# Edits to a Helical Minibinder against a PBECR2 Nuclease Fold Domain

An aspartate on a strand, set among tyrosines, was the most distinctive feature of this site: a negative charge within reach of both polar and aromatic partners. It belongs to the PBECR2 nuclease fold domain-containing protein from Clostridium, the target of a 71-residue helical minibinder. Structures and outcomes here were all computed, not measured, so experiments might show different effects on binding.

Target sequence: MGKTSEYMKIGTLTKEIATLKNFKYPGKVYAAPGVLKHIQKHKDKFSKTISNNLLSTMENILNDPDYVGCAPDKEGTSLELIKRIGDNMLLAIQFDTIDNYIYVASLYPITEAKLDNRLNSKRIVKV

Starting binder sequence: MEFEEMPEEFRELFLRVEEEAEDNPRDTGIAYHILHQVAVSEDDPELQQRYIEAGIAEFRRILRKVERARQ

Computed backbone of the complex, before any changes:
């Protein structure tokens, strides 16, 4: 049993979204305090609205992404959820295979060029 | 468990990831996740050891990726 008691629950990943890139683990998504602190250290890269509302931003991306993808080196255990909220914001989530839960690995913006490249290479698909 | 109490190889690799993989937010986030799980698993030594071993393997993987990108 994992040690998620200090984690913030972000929301729930639906099976519909998970299966778009063969992520087999729908369920609750958590963010560790250390990961949240790391994301907050770099909040200057975000709009003011996003910076002031990180948890709700993550929840909104999780519930209603515009694109879903997976890093090639993490197929099956990772998902990249992208939503246009001014910037193209990417929520990276990862499955913990040791204790069987989903956690947030990162939140960060990506450029339009990177988005287009990932669409062309089929790393991401439109929801 | 405090960071200084963790195994030397784990600590050294984590610090290298933190320094060298800073521009990869996903990889640094994974590293922080593993660090947290090692820190809070002191009451379950088998679980803690699994996270330590997973961390060493993952940190090495991240650093190899960083080195390849530099070449």
């Amino acid at each position: 049993m994992g040690k998620t008691s200090e984690y913030m629950k972000i929301g729930t990943l639906t099976k519909e979204i998970a299966t778009l890139k063969n992520f087999k683990y729908p369920g609750k998504v958590y963010a560790a305090p250390g990961v949240l602190k790391h994301i907050q250290k770099h909040k200057d890269k975000f709009s003011k609205t996003i910076s002031n509302n990180l948890l709700s931003t993550m929840e909104n991306i999780l519930n209603d992404p515009d694109y879903v993808g997976c890093a090639p080196d993490k197929e099956g255990t990772s998902l990249e959820l992208i939503k246009r909220i001014g910037d193209n914001m990417l929520l990276a989530i990862q499955f913990d295979t040791i204790d069987n839960y989903i956690y947030v690995a990162s939140l960060y913006p990506i450029t339009e060029a990177k988005l287009d490249n990932r669409l062309n290479s089929k790393r991401i698909v439109k929801v | 468990m405090e960071f200084e109490e963790m195994p030397e190889e784990f600590r050294e690799l984590f610090l290298r990831v933190e320094e060298e993989a800073e521009d990869n937010p996903r990889d640094t986030g994974i590293a922080y996740h593993i660090l947290h799980q090692v820190a809070v698993s002191e009451d379950d030594p088998e679980l803690q050891q699994r996270y330590i071993e997973a961390g060493i393997a993952e940190f090495r993987r991240i650093l190899r990726k960083v080195e390849r990108a530099r070449q």

The aspartate is target Asp96. In the starting design, binder His33 on helix 2 hydrogen-bonded to it and to target Tyr7 and Tyr101, while binder Tyr51 on helix 3 also hydrogen-bonded to it and packed on target Ile98. Binder Gln37 bonded to Tyr7, Tyr101 and the backbone of target Lys3. Farther out, binder Tyr32 packed on target His38, and binder Arg26, Arg61 and Lys65 formed salt bridges with target Asp73.

Each variant below was built on the reference, the best design so far, and replaced it only if predicted to bind better. The starting design was the first reference.

## 1. Methionine in place of Gln37, glutamate in place of Arg61

With methionine in place of Gln37 and glutamate in place of Arg61, the binder ended up, by prediction, binding about as well as the reference, which was kept. Gln37, on helix 2, lost its hydrogen bonds to Tyr7, Tyr101 and the Lys3 backbone; Met37 packed on Lys3 instead. On helix 3, Arg61 had paired with Asp73 but sat close to the like charge of Lys74, and Glu61 made no steady contact. The new packing may have offset the lost polar contacts, though the pair cannot be separated.

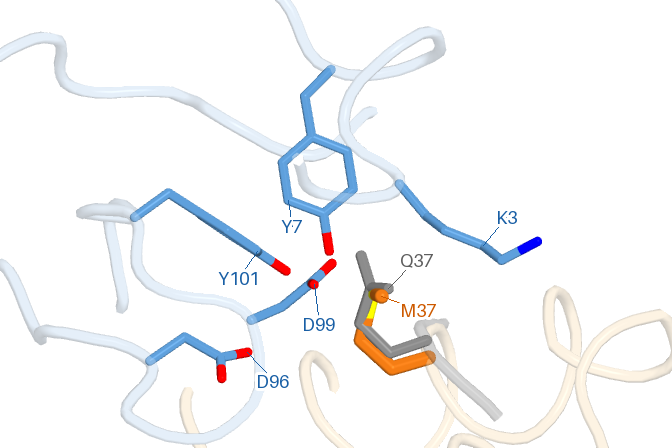
Methionine (orange) in place of Gln37 (gray), with target residues Lys3, Tyr7, Asp96, Asp99 and Tyr101 in blue. Each close-up shows one of several predicted models, with close polar atoms joined by dashes; the text follows the consensus of the predictions, so the two can differ.

## 2. Lysine in place of Gln37, alanine in place of Ser41

Against the reference, lysine in place of Gln37 with alanine in place of Ser41 was predicted to win on binding, and the pair was carried forward. Lys37 formed salt bridges with Asp96 and Asp99 and kept a hydrogen bond to Tyr101. Ser41, in the loop after helix 2, had only grazed Lys3, and Ala41 made no steady contact. Tyr51 also gained a hydrogen bond to Asp99, while His33 lost its bonds to Tyr7 and Asp96, and binder Asp43 lost its salt bridge with Lys3. A positive charge facing two aspartates is the likeliest reason for the gain, although the edits were not tested apart.

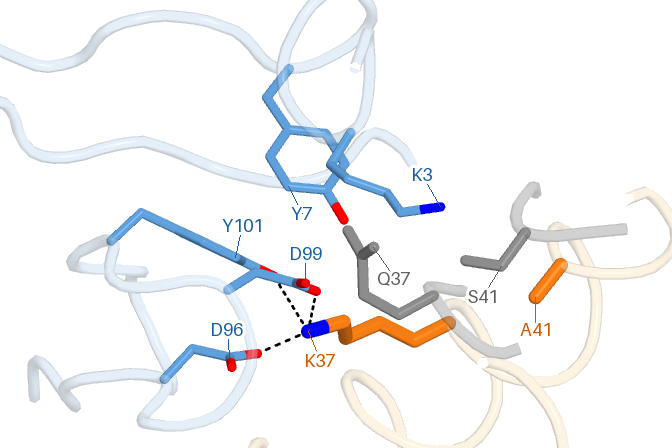
Lysine in place of Gln37 and alanine in place of Ser41, with target residues Lys3, Tyr7, Asp96, Asp99 and Tyr101.

## 3. Glutamine in place of Ile30, valine in place of His36

When glutamine in place of Ile30 and valine in place of His36 were introduced into the reference, predicted binding was greatly weakened, and neither edit was kept. Both positions lie on helix 2, where Ile30 had packed on target Gln94 and His36 on Tyr7. The variant's placement was too uncertain to read new contacts from. Loss of histidine's polar ring beside Tyr7 may have contributed, but the two edits cannot be told apart.

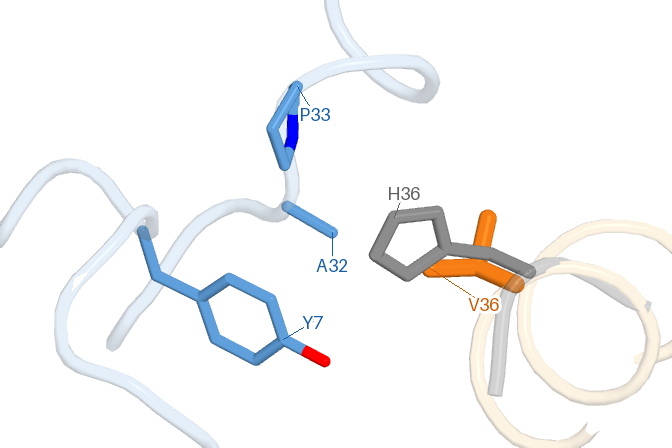
Valine in place of His36, laid onto the earlier design's pose, with target residues Tyr7, Ala32 and Pro33.

## 4. Valine in place of Leu47

The variant with valine in place of Leu47 was a drop: it was predicted to bind the target worse, and the reference stood. Leu47, on helix 3, had lightly touched Lys3, Ile98 and Asp99, whereas Val47 made no steady contact. Arg26 newly packed on target Ala71 and His36 on target Ala32, but Lys37 lost its hydrogen bond to Tyr101. That lost bond may account for part of the decline.

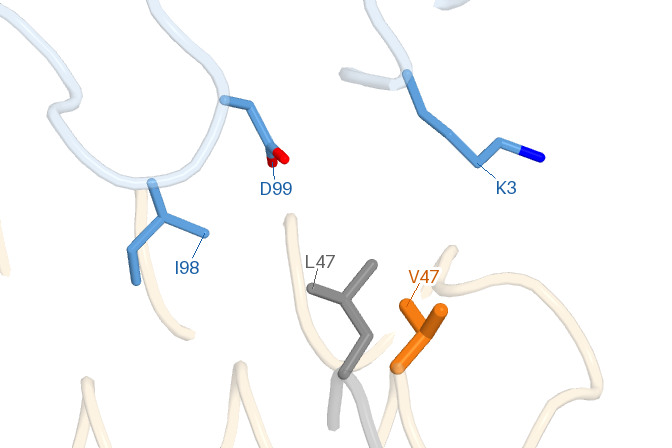
Valine in place of Leu47, with target residues Lys3, Ile98 and Asp99.

## 5. Isoleucine in place of Lys37, leucine in place of Tyr51

In simulations of the complex, the variant with isoleucine in place of Lys37 and leucine in place of Tyr51 was predicted to bind far less favorably than the reference, and it was dropped. Lys37 had bridged to Asp96 and Asp99 and bonded to Tyr101; Tyr51 had packed on Ile98 and Asp99 and hydrogen-bonded to Asp99. No dependable pose emerged for the variant. Two greasy side chains probably suited these acidic surroundings poorly, with the share of each unknown.

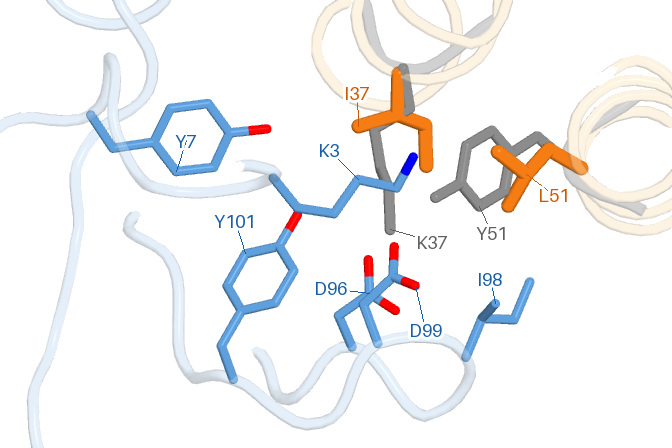
Isoleucine in place of Lys37 and leucine in place of Tyr51, laid onto the earlier design's pose, with target residues Lys3, Tyr7, Asp96, Ile98, Asp99 and Tyr101.

## 6. Asparagine in place of Leu47

Carrying asparagine in place of Leu47, the binder was probably no different from the reference in predicted binding, and the reference stayed unchanged. Asn47 kept a faint touch on Lys3 but lost those on Ile98 and Asp99. Arg26 gained packing on Ala71 and His36 on Ala32. So little contact was at stake that a near tie seems reasonable.

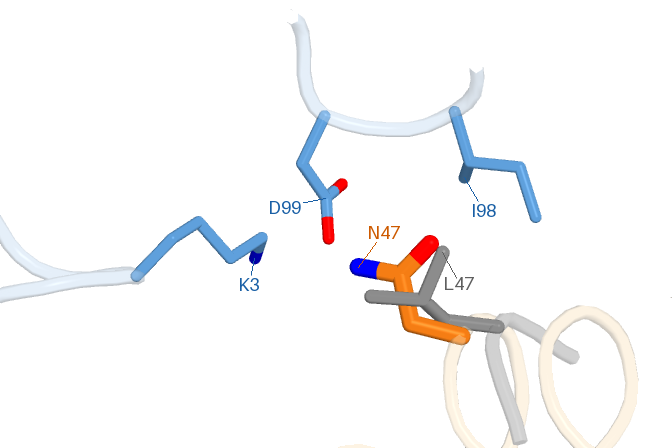
Asparagine in place of Leu47, with target residues Lys3, Ile98 and Asp99.

## 7. Leucine in place of His33

With leucine in place of His33, the binder ended up, by prediction, much weaker, and the edit was not kept. In the reference, His33 packed on Tyr7, Tyr101 and Tyr103 and hydrogen-bonded to Tyr101. The modelled position of Leu33 was unreliable, so its own contacts are unknown. Leucine has neither an aromatic ring nor a polar group, which plausibly explains the large loss among these tyrosines.

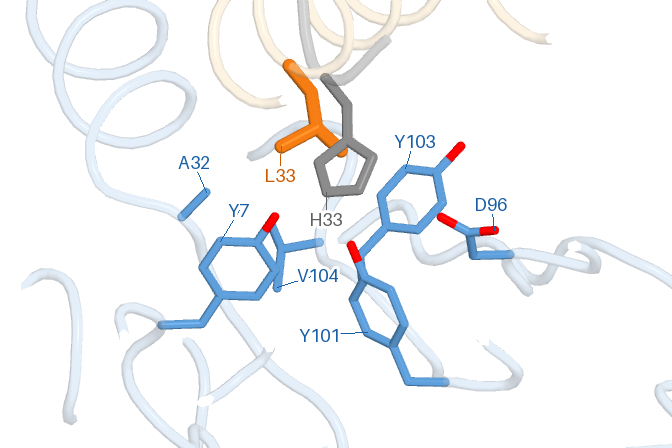
Leucine in place of His33, with target residues Tyr7, Ala32, Asp96, Tyr101, Tyr103 and Val104.

## 8. Glutamate in place of Lys37

Against the reference, glutamate in place of Lys37 was predicted to lose on binding by a wide margin, so Lys37 remained. This single edit reversed the charge that had bridged to Asp96 and Asp99. The model gave no trustworthy pose for Glu37, but repulsion from the two aspartates is a likely cause.

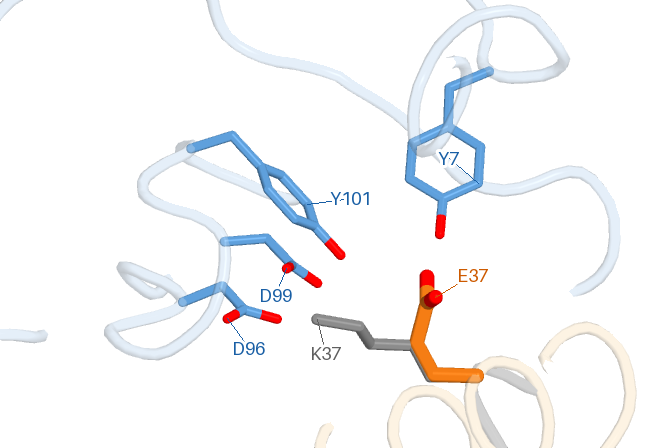
Glutamate in place of Lys37, laid onto the earlier design's pose, with target residues Tyr7, Asp96, Asp99 and Tyr101.

## 9. Phenylalanine in place of Lys37, methionine in place of Ala54

When phenylalanine in place of Lys37 and methionine in place of Ala54 were introduced into the reference, predicted binding was greatly weakened; both were discarded. Phe37 packed on Lys3, Tyr7 and Tyr101, and Met54, on helix 3, turned Ala54's light touch on Ile98 into packing. The binder's pose shifted, however, costing His33 its packing on Tyr7 and its bond to Tyr101, and His36 its packing on Tyr7. The added packing apparently did not repay the lost salt bridges, though the edits came together.

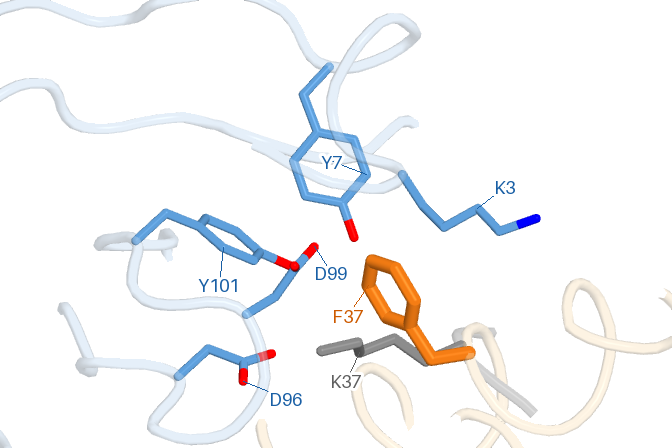
Phenylalanine in place of Lys37, with target residues Lys3, Tyr7, Asp96, Asp99 and Tyr101.

## 10. Glutamate in place of Lys37, lysine in place of Tyr51

The variant with glutamate in place of Lys37 and lysine in place of Tyr51 was a drop, predicted to bind the target far worse, and the reference was retained. Glu37 hydrogen-bonded to Tyr7 and Tyr101 and packed on Tyr7, but lay near the like charges of Asp96 and Asp99. Lys51 packed on Ile98 and formed a salt bridge with Asp99. Elsewhere, Arg26 packed on Ala71 and His36 on Ala32, while Ile30 lost Gln94 and His33 lost Tyr7. Moving the positive charge to position 51 apparently did not make up for the acid at 37.

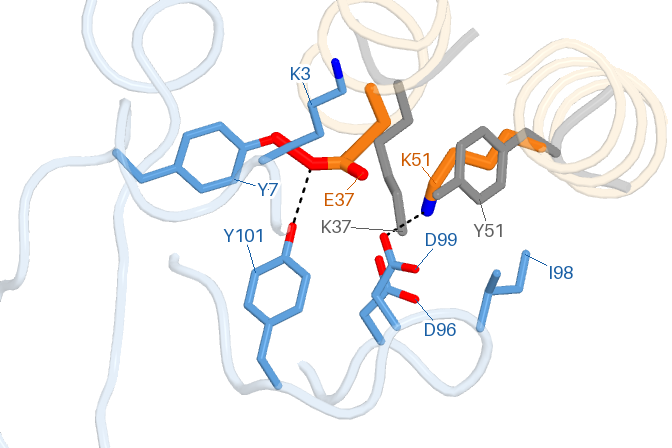
Glutamate in place of Lys37 and lysine in place of Tyr51, with target residues Lys3, Tyr7, Asp96, Ile98, Asp99 and Tyr101.

## 11. Valine in place of Arg50, histidine in place of Tyr51

In simulations of the complex, the variant with valine in place of Arg50 and histidine in place of Tyr51 was predicted to bind about as favorably as the reference, which was not replaced. Val50 packed on Ile98, which Arg50 had only grazed. His51 also packed there and kept the hydrogen bond to Asp99. His33 exchanged its Tyr7 packing and Tyr101 bond for a bond to Asp96, and Lys37 exchanged its Asp96 salt bridge for packing on Asp99. Histidine, like tyrosine, is aromatic and polar, which may be why the pair was tolerated.

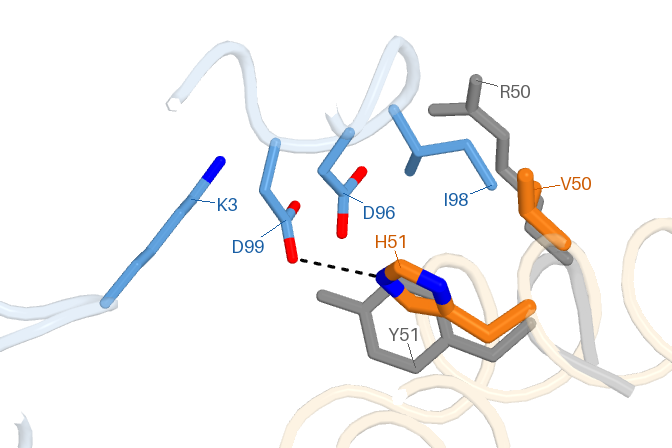
Histidine in place of Tyr51 and valine in place of Arg50, with target residues Lys3, Asp96, Ile98 and Asp99.

## 12. Leucine in place of Tyr51

Carrying leucine in place of Tyr51, the binder was predicted to be much weaker than the reference, and Tyr51 stayed. Leu51 still packed on Ile98 but lost both the packing and the hydrogen bond with Asp99. His33 gained a bond to Asp96 and lost its packing on Tyr7. As the only edit, it suggests that grease alone is not enough here, probably because leucine cannot hydrogen-bond to the aspartate.

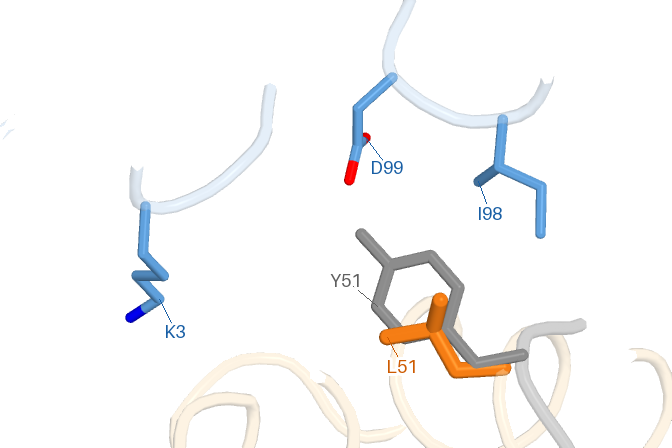
Leucine in place of Tyr51, with target residues Lys3, Ile98 and Asp99.

## 13. Alanine in place of Leu47, glutamate in place of Tyr51

With alanine in place of Leu47 and glutamate in place of Tyr51, the binder ended up, by prediction, far weaker, and the reference was unchanged. Ala47 still brushed Lys3. Glu51 gave up the packing on Ile98 and sat close to Asp99, acid beside acid. His33 gained a bond to Asp96 and His36 packed on Ala32, but Lys37 lost its bond to Tyr101. Charge repulsion at position 51 is a plausible cause, with any contribution from position 47 unresolved.

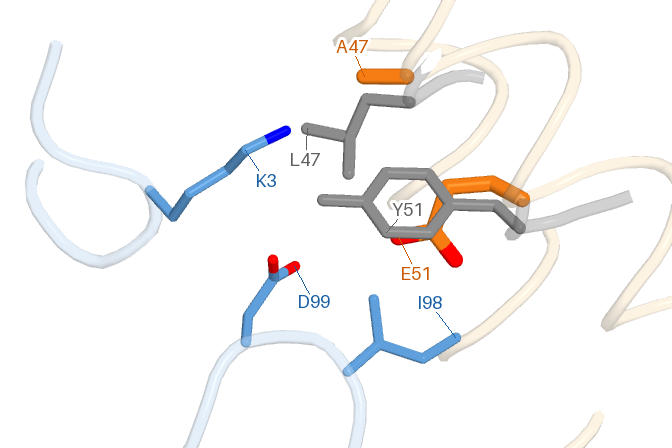
Glutamate in place of Tyr51 and alanine in place of Leu47, with target residues Lys3, Ile98 and Asp99.

## 14. Phenylalanine in place of Gly29, tyrosine in place of Lys37

Against the reference, phenylalanine in place of Gly29 with tyrosine in place of Lys37 was predicted to lose heavily on binding, and neither was adopted. Gly29, on helix 2, had only skimmed target Ala105, while Lys37 held its salt bridges to the aspartates. The variant's contacts could not be assigned with confidence. Tyrosine's lack of a positive charge may have mattered, but the bulk added at position 29 is an equally open explanation.

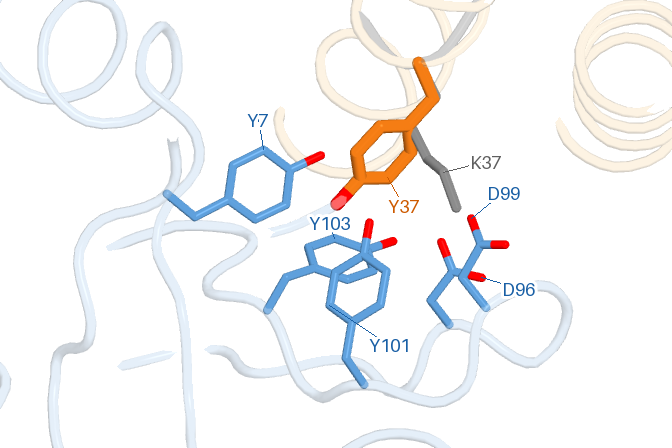
Tyrosine in place of Lys37, laid onto the earlier design's pose, with target residues Tyr7, Asp96, Asp99, Tyr101 and Tyr103.

## 15. Isoleucine in place of Gly29, arginine in place of Tyr51

When isoleucine in place of Gly29 and arginine in place of Tyr51 were introduced into the reference, predicted binding was greatly weakened, and the reference held. Arginine might have been expected to pair with Asp99, but no reliable pose showed whether it did. The contacts therefore leave this result unexplained, and the edits cannot be separated.

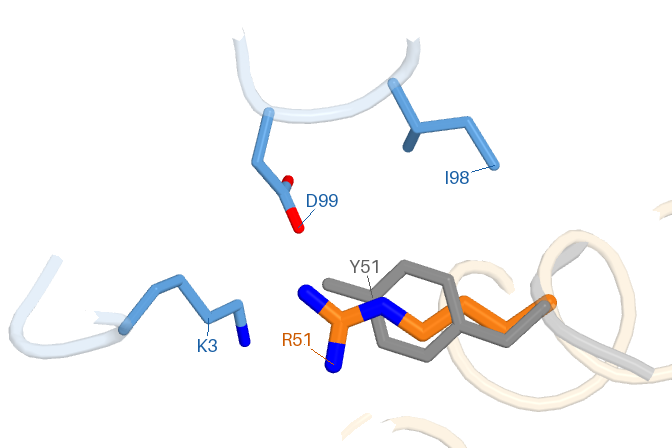
Arginine in place of Tyr51, laid onto the earlier design's pose, with target residues Lys3, Ile98 and Asp99.

## 16. Valine in place of Tyr51

The variant with valine in place of Tyr51 was a drop, predicted to bind the target far worse, and it was set aside. Val51 packed on Ile98 but lost Asp99 entirely. His33 gained a bond to Asp96 and Lys37 packed on that same residue, yet Lys37 lost its bond to Tyr101. Like leucine, valine has no polar group to offer Asp99, the probable weakness of both.

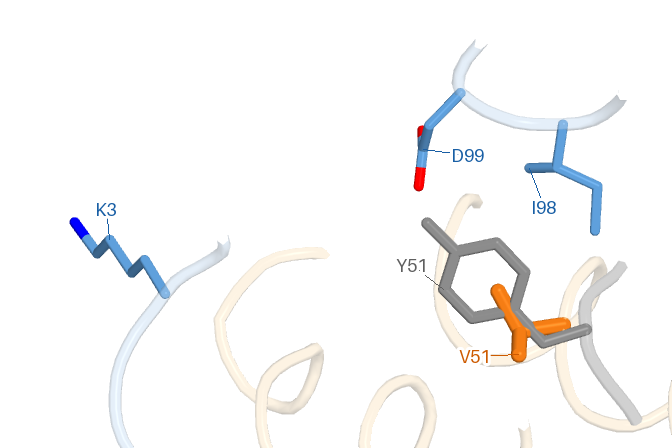
Valine in place of Tyr51, with target residues Lys3, Ile98 and Asp99.

## 17. Methionine in place of Glu18, methionine in place of Tyr32

In simulations of the complex, the variant with methionine in place of both Glu18 and Tyr32 was predicted to bind less favorably than the reference, which was kept. Glu18, on helix 1, had made no steady contact, and Met18 merely touched His38. Met32, on helix 2, packed on His38 much as Tyr32 had. His36 gained packing on Ala32, while Lys37 lost its bond to Tyr101. That loss may have contributed, but the local contacts explain little.

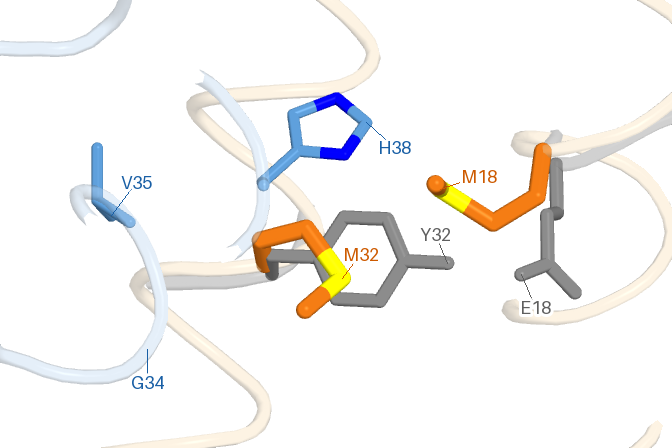
Methionine in place of Tyr32 and of Glu18, with target residues Gly34, Val35 and His38.

## 18. Phenylalanine in place of His36

Carrying phenylalanine in place of His36, the binder was predicted to be far weaker than the reference, and His36 was retained. Phe36 kept the packing on Tyr7 and extended it to Ala32 and Pro33. Binder Asp27 no longer sat near the like charge of Asp73, but Lys37 lost its bond to Tyr101. More packing did not bring better predicted binding, perhaps because phenylalanine lacks histidine's polarity.

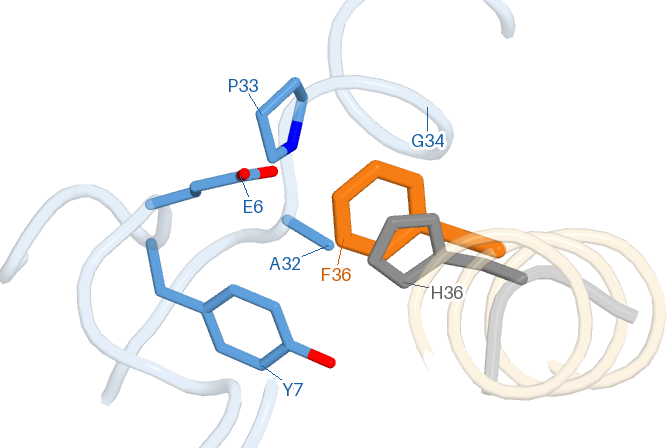
Phenylalanine in place of His36, with target residues Glu6, Tyr7, Ala32, Pro33 and Gly34.

## 19. Glutamate in place of Tyr32

With glutamate in place of Tyr32, the binder ended up, by prediction, stronger than the reference, and the edit was carried forward. Glu32 still packed on His38, and added a hydrogen bond to it and a salt bridge with target Lys41. Around it, His33 gave up its Tyr7 and Tyr101 contacts for a bond to Asp96, His36 gained a bond to Tyr7, and Arg50 packed on Ile98. The negative charge facing Lys41 is the likeliest source of the gain.

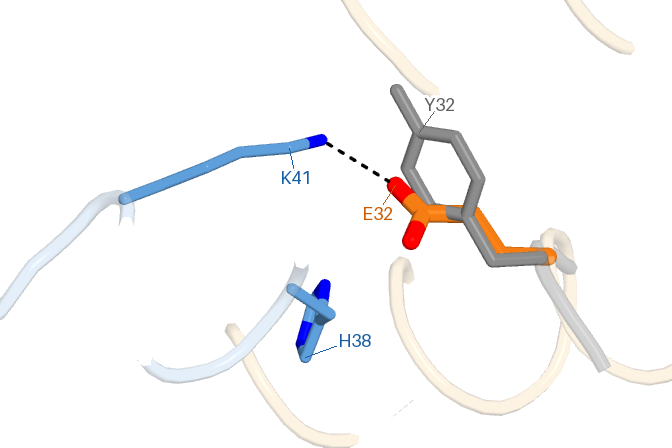
Glutamate in place of Tyr32, with target residues His38 and Lys41.

## The best design

The best design overall carried Glu32, Lys37 and Ala41, and was predicted to bind far better than the starting design, with a confidently modelled interface.

Final binder sequence: MEFEEMPEEFRELFLRVEEEAEDNPRDTGIAEHILHKVAVAEDDPELQQRYIEAGIAEFRRILRKVERARQ

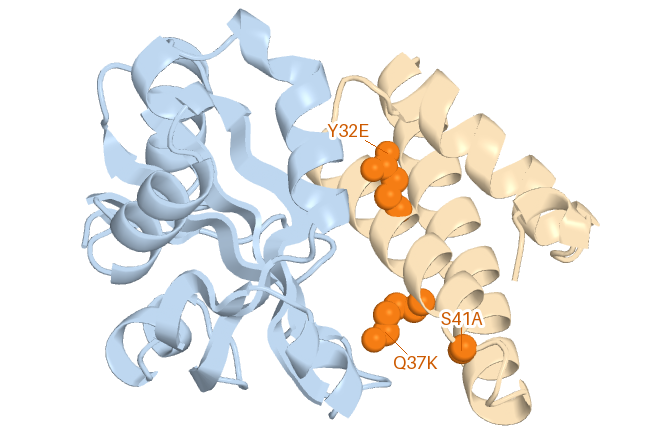
The whole final complex, with the target in pale blue, the binder in pale orange and the side chains that differ from the start as orange spheres.

## What this target wants from a binder

The predictions favored matching charge at the center and edge of the site. Position 37 faces Asp96 and Asp99 and did best with lysine, though that gain came alongside Ala41. Glutamate alone was much worse there, and isoleucine, phenylalanine and tyrosine also fared badly, each alongside another edit. Position 32 lies by His38 and Lys41 and favored glutamate; methionine fared worse, but only in a pair.

Position 51 wants a side chain that can both pack on Ile98 and hydrogen-bond to Asp99. Tyrosine served best, and histidine was tolerated together with Val50. Leucine and valine were each predicted to be much worse alone, while glutamate, lysine and arginine fared badly only in combinations.

Histidine was favored at positions 33 and 36, near the target's tyrosines. Leucine at 33 and phenylalanine at 36 were costly as single edits, so greasy replacements are best avoided there. Position 47 is more forgiving: asparagine was neutral, though valine was worse. Bulk at Gly29 and a polar side chain at Ile30 remain doubtful, since neither was tested alone.

At the rim, Arg26 and Lys65 paired with Asp73, and Glu58 with Lys74, in the final model. These contacts look worth keeping, but no edit tested them. Overall, the predictions favor a positive charge toward Asp96 and Asp99, a negative one toward Lys41, and polar aromatic side chains near the tyrosines and Asp99, over simply adding greasy surface.